Scientist: How does this 69-residue minibinder sit on its target, a MarR family transcriptional regulator from Hyphomicrobiales?

Target: MENSDKPTLPFQSKAEWPFYWITRVSARYTFEMDRLLKQQGLDVSRWRVLSSLREHGNLSVSEIAEFCILKLNTTTKIVQRMAAEGLVKTRVSPSDARVTEVSLTEAGAEAGLKAAKTASRVFERTFTDISEDDLRRVNQVLEEIFERLA

Starting binder: GLTRREELALELDGMEKANEAFGDAKDAKIDYMKENGEDTSAAEKYFEEIQKEMDDAYDKVFDEYKKAQ

Computed backbone of the complex, before any changes:
Amino acid sequence: MENSDKPTLPFQSKAEWPFYWITRVSARYTFEMDRLLKQQGLDVSRWRVLSSLREHGNLSVSEIAEFCILKLNTTTKIVQRMAAEGLVKTRVSPSDARVTEVSLTEAGAEAGLKAAKTASRVFERTFTDISEDDLRRVNQVLEEIFERLA
Amino acid sequence: GLTRREELALELDGMEKANEAFGDAKDAKIDYMKENGEDTSAAEKYFEEIQKEMDDAYDKVFDEYKKAQ
């Protein structure tokens, strides 16, 4: 009885609830990208590391963890593997010996570019006939929601 | 069949995911304790010991991975 007295949302079904679609889109995108990246010897986590370094240049391990939304300890392990695979270089920061700086190798830059082309192909396929105005509006709404959930 | 390097890579992949999940569970438990006014120092030490064991296990597999062809 008490629950029937609460205001209801204008939504008739959960499919009208934005978080329903946000969750499903994110999961399907991640699955598809991971599948395609595995063919290149990568995965989504390594792609995010490469992308962050391509965009920002040199980053600390902690900055990479922040951009990739991963625990620092996990990021350290991933970066160590990528270094062993020749995709990144690490060094102790000259200004702070407690900081490990990470940068792309030539091979890492090539892997990052190949992954970016794969991501672009998925984007083009997914957003066919979706206007730039719609894309801009979606990004605005999602960013606002992201910040309100902080 | 998988090569030795591929088998080790799959094992490291799984350990990385487990490490992330452990971190999430630890943070959730510590946050719950703080919200209820509980002292967290013993739990934090226990989680640190588990983290060290997980790190040691990862490093052992990673050393083999680096040597594998």

Colleague: Binder helix 1 lays acidic side chains against the target's Arg46, Lys71 and Arg81, while helix 2 meets target Asn73, Lys77 and residues through Glu85. All structures and binding effects here come from computation, not experiment.

Scientist: Binder Tyr65 hydrogen-bonds to target Glu85. What does Tyr65Trp do to the strength of the complex?

Colleague: It strengthens it in the prediction, making this the current lead. Tryptophan trades the hydrogen bond for packing against target Ala84 and Glu85, probably covering more surface.

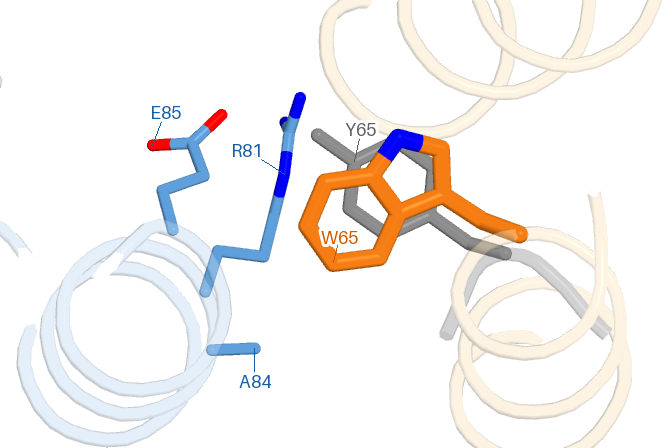
Tyr65Trp near target Arg81, Ala84 and Glu85, with the old side chain gray, the new orange and target residues blue. Throughout, dashed lines are the polar contacts of just the one model drawn; only those that persist from model to model count as bonds in the text.

Scientist: Binder Glu20 touches target Leu70 and hydrogen-bonds to Thr74 and Lys71's backbone; binder Glu38, in a loop, makes no lasting contact. How would you characterise Glu20Asn with Glu38Tyr?

Colleague: Favourable: predicted binding improves, and both join the current lead. Asn20 keeps those contacts and adds a backbone hydrogen bond to Thr74, while Tyr38 stays uninvolved. The shorter amide may fit better, though neither mutation is isolated.

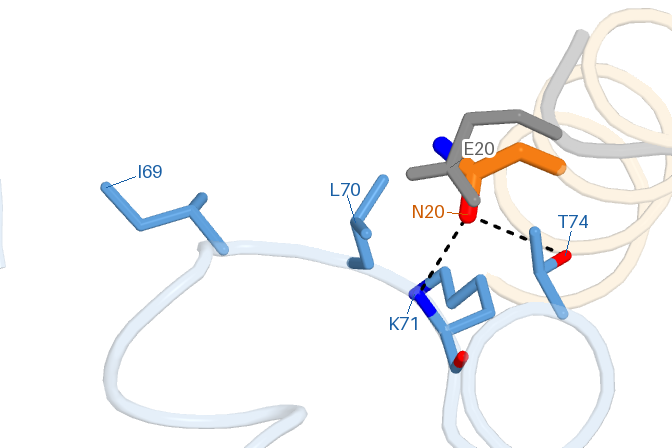
Glu20Asn beside target Leu70, Lys71 and Thr74.

Scientist: Binder Ala9 grazes target Arg81; binder Glu16 salt-bridges to it and packs against Ile78. Which way does binding move with Ala9Val and Glu16Asp?

Colleague: Sharply downward in the model, with no reliable pose. Aspartate may be too short for those contacts, but valine could also contribute.

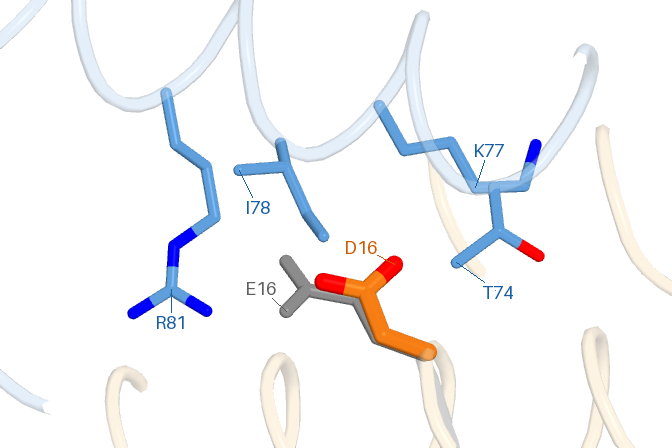
Glu16Asp overlaid on the lead's pose, near target Ile78 and Arg81.

Scientist: Binder Gln51 hydrogen-bonds to target Asn73, and binder Asp55 pairs with target Lys77. Would I regret ordering Gln51Arg with Asp55Ile?

Colleague: Probably; predicted binding is far worse, and placement is uncertain. Removing an acid and adding a positive charge near Lys77 may both hurt.

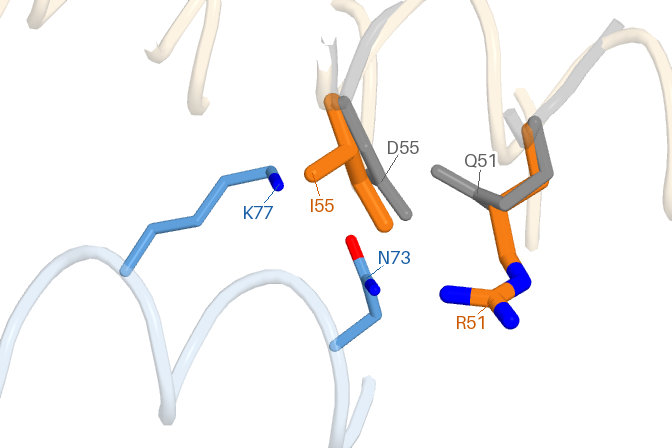
Gln51Arg and Asp55Ile overlaid on the lead's pose, near target Asn73 and Lys77.

Scientist: Binder Asp24 salt-bridges to target Lys71, and binder Tyr58 rests against target Lys77. Is Asp24Thr with Tyr58Phe a stronger binder?

Colleague: No, it's predicted to be much weaker, with no dependable pose. Losing the acid or the tyrosine hydroxyl could be responsible.

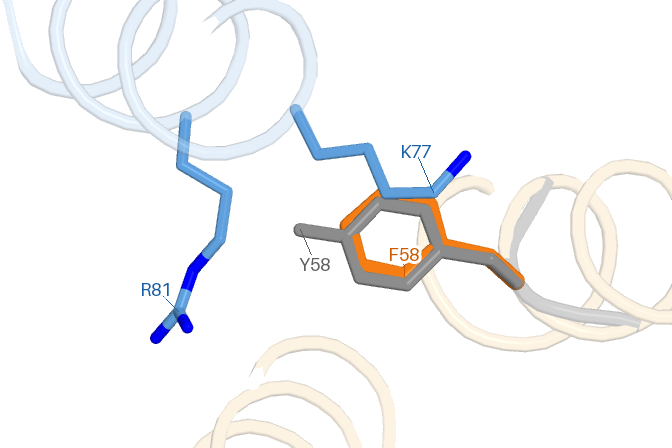
Tyr58Phe overlaid on the lead's pose, near target Lys77 and Arg81.

Scientist: What does Glu16Arg alone do to the complex, replacing the binder acid that contacts target Ile78 and Arg81?

Colleague: It greatly weakens the modelled complex, leaving the pose unresolved. A salt bridge presumably gives way to repulsion from Arg81.

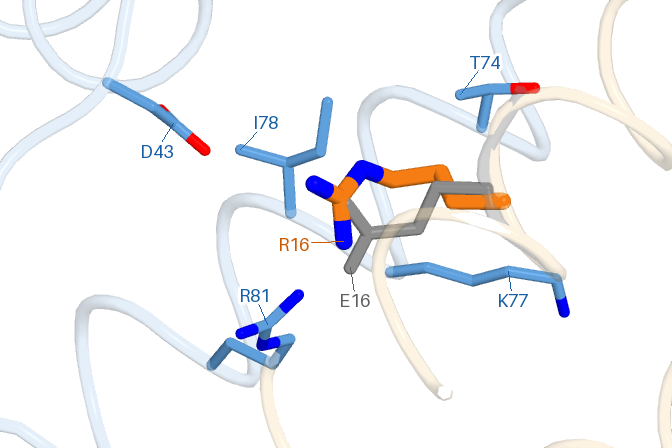
Glu16Arg overlaid on the lead's pose, near target Lys77, Ile78 and Arg81.

Scientist: Binder Asn20 nestles against target Leu70, Lys71 and Thr74, and binder Tyr58 against Lys77. What's the effect of Asn20Phe with Tyr58Arg?

Colleague: Very unfavourable for predicted binding, and no convincing pose emerges. Phenylalanine may crowd a polar spot, and arginine may repel Lys77.

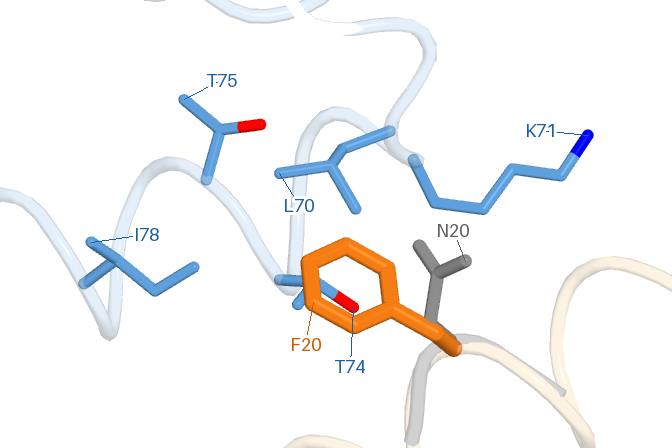
Asn20Phe overlaid on the lead's pose, near target Leu70, Lys71 and Thr74.

Scientist: Binder Leu12 packs against target Arg81. In which direction does Leu12Glu shift binding?

Colleague: Steeply downward, by prediction, without a trustworthy pose. Although an acid could pair with arginine, this position probably needs nonpolar contact with its hydrocarbon stem.

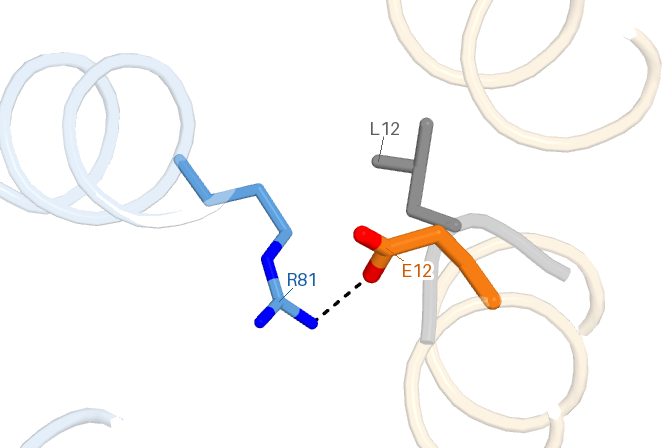
Leu12Glu beside target Arg81.

Scientist: Back to binder Ala9 and Glu16, both by target Arg81. Would I regret ordering Ala9Glu with Glu16His?

Colleague: Probably; expected binding falls heavily, and the model can't settle on a placement. An acid at 9 may not replace Glu16's salt bridge, though the effects aren't separable.

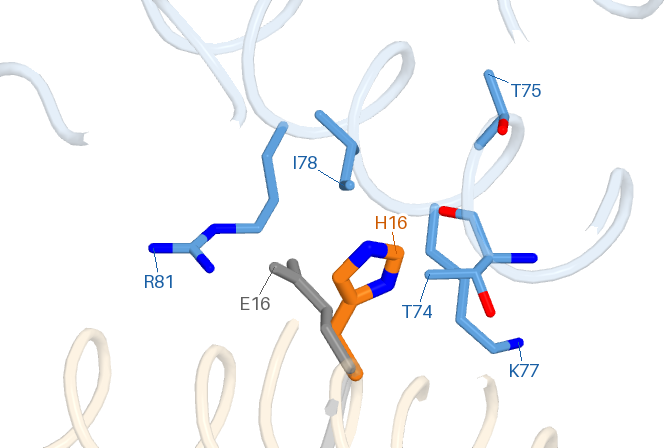
Glu16His overlaid on the lead's pose, near target Ile78 and Arg81.

Scientist: Binder Leu12 leans on target Arg81, and binder Asp27 salt-bridges to target Lys71. Does Leu12Tyr with Asp27Gln bind more strongly?

Colleague: No, far more weakly in the prediction, with no clear pose. Tyrosine may be too bulky, and glutamine gives up the charge pair.

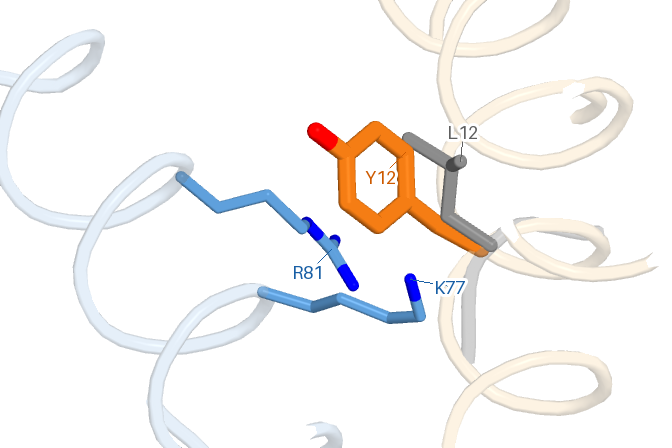
Leu12Tyr overlaid on the lead's pose, near target Lys77 and Arg81.

Scientist: What does Leu12His alone do, at that same contact with target Arg81?

Colleague: It severely weakens computed binding and leaves the placement doubtful. Like glutamate, a polar ring seems a poor substitute for leucine's nonpolar packing.

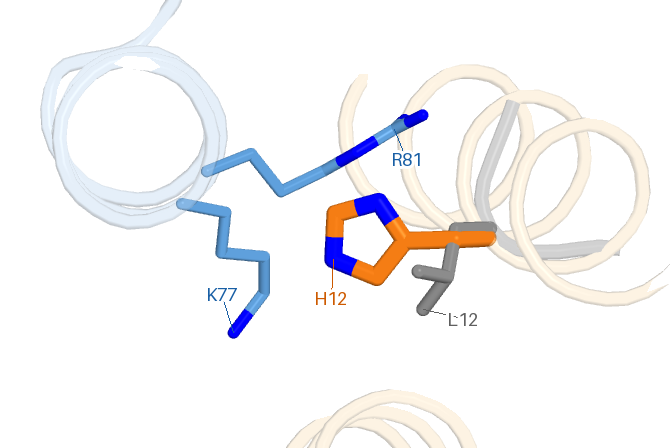
Leu12His overlaid on the lead's pose, near target Lys77 and Arg81.

Scientist: How would you characterise Asp27Tyr, which replaces a binder salt bridge to target Lys71?

Colleague: Strongly unfavourable in the model. Tyrosine packs against Lys71, but the bridge is gone, and binder Asp24 stops packing there. Despite contacts gained and lost around target Arg81, the missing charge is the likeliest cause.

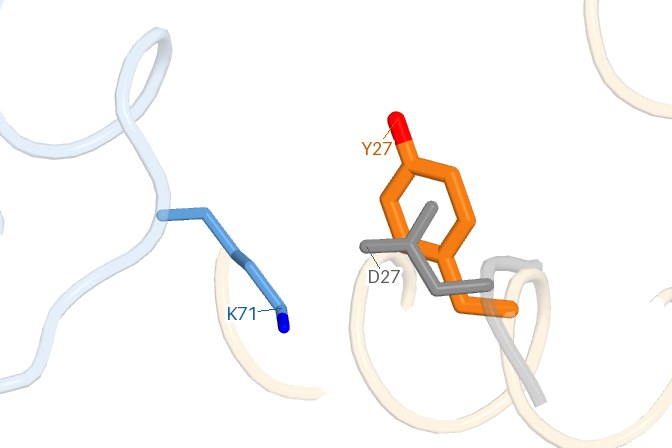
Asp27Tyr beside target Lys71.

Scientist: Binder Ala9 skims target Arg81, and binder Tyr58 lies against Lys77. Which way do Ala9Leu and Tyr58Gly take binding?

Colleague: Far downward, as computed, with no credible pose. Glycine removes the ring and may loosen helix 2; leucine's share is unknown.

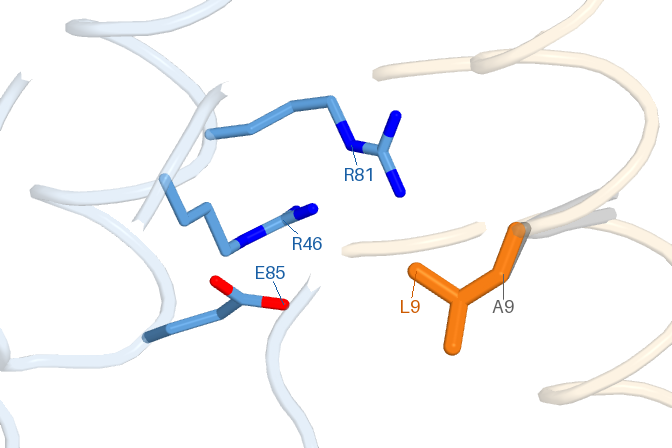
Ala9Leu overlaid on the lead's pose, near target Arg46, Arg81 and Glu85.

Scientist: Would I regret ordering Tyr58His, with a different ring against target Lys77?

Colleague: Probably; binding is predicted to be much worse. Histidine still touches Lys77, but that lysine's salt bridge moves from binder Asp55 to Asp59, and binder Asn19 loses its contacts with target Asn73 and Lys77. Tyrosine may hold the lysine in position.

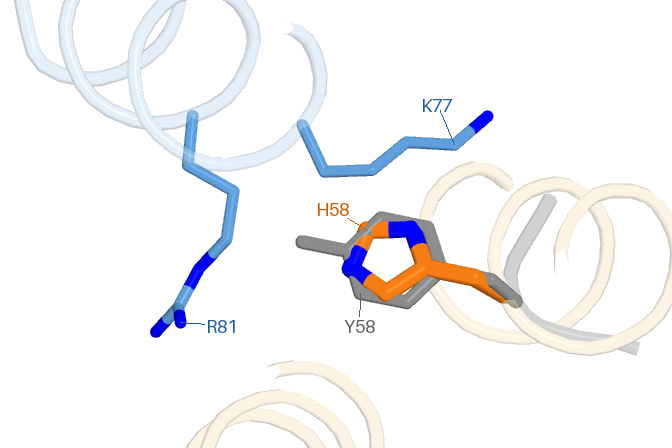
Tyr58His beside target Lys77 and Arg81.

Scientist: Binder Asp27 and Asp55 pair with target Lys71 and Lys77, respectively. Is Asp27Gln with Asp55Glu stronger?

Colleague: No, it's expected to be far weaker, and its pose is unreliable. Losing charge at 27 fits the Asp27Tyr result, though the longer acid at 55 may also matter.

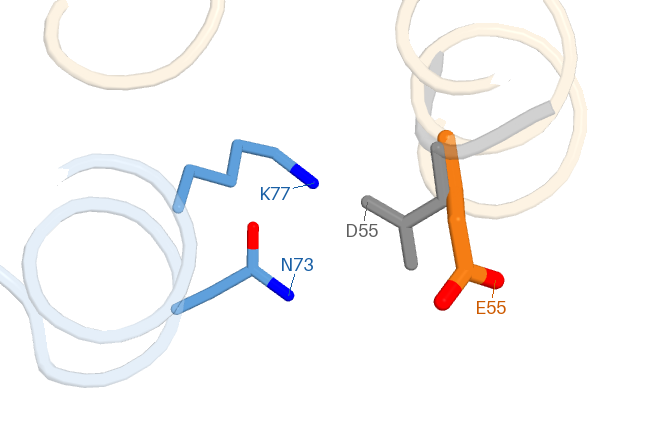
Asp55Glu overlaid on the lead's pose, near target Asn73 and Lys77.

Scientist: Binder Ala9 brushes target Arg81; binder Asn19 hydrogen-bonds to target Asn73 and Thr74 and touches Lys77. What do Ala9Asp and Asn19Asp do to the complex?

Colleague: They strengthen it in the prediction, and both enter the current lead. Asp9 salt-bridges to Arg81, despite lying near target Glu85. Asp19 keeps its partners, adding a salt bridge to Lys77 and a hydrogen bond to Thr74's backbone. Binder Asp55 replaces Gln51 as a partner for Asn73, and Asn20 loses one bond to Thr74. The added charge pairs probably help, but neither mutation can be credited alone.

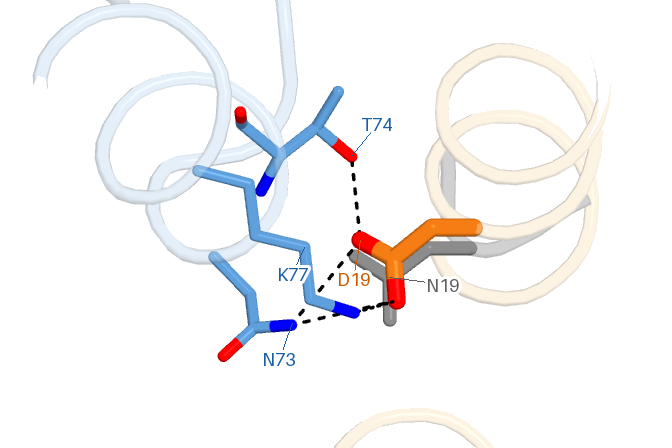
Asn19Asp beside target Asn73, Thr74 and Lys77.

Scientist: Which design is best overall?

Colleague: That one, carrying Ala9Asp, Asn19Asp, Glu20Asn, Glu38Tyr and Tyr65Trp. Its interface is confidently modelled, and its predicted binding far exceeds the start's.

Final binder: GLTRREELDLELDGMEKADNAFGDAKDAKIDYMKENGYDTSAAEKYFEEIQKEMDDAYDKVFDEWKKAQ

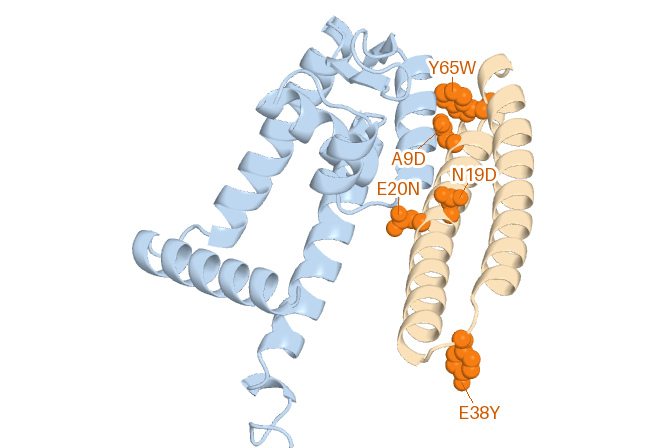
The final complex, with target pale blue, binder pale orange and changed side chains as orange spheres.

Scientist: What does this target want from a binder?

Colleague: The predictions favor acids facing its basic residues: binder Asp9, Asp13 and Glu16 at Arg81, Asp19 and Asp55 at Lys77, and Asp24 and Asp27 at Lys71. They also favor a compact polar Asn20 by target Thr74, nonpolar Leu12 against Arg81, Tyr58 against Lys77, and aromatic Phe62 and Trp65 over Ala84. Single mutations support Leu12, Glu16, Asp27, Tyr58 and Trp65; the rest depend on paired changes or modelled contacts. The predictions argue against reversing the charge at 16, removing it at 27, putting polar residues at 12, or replacing Tyr58.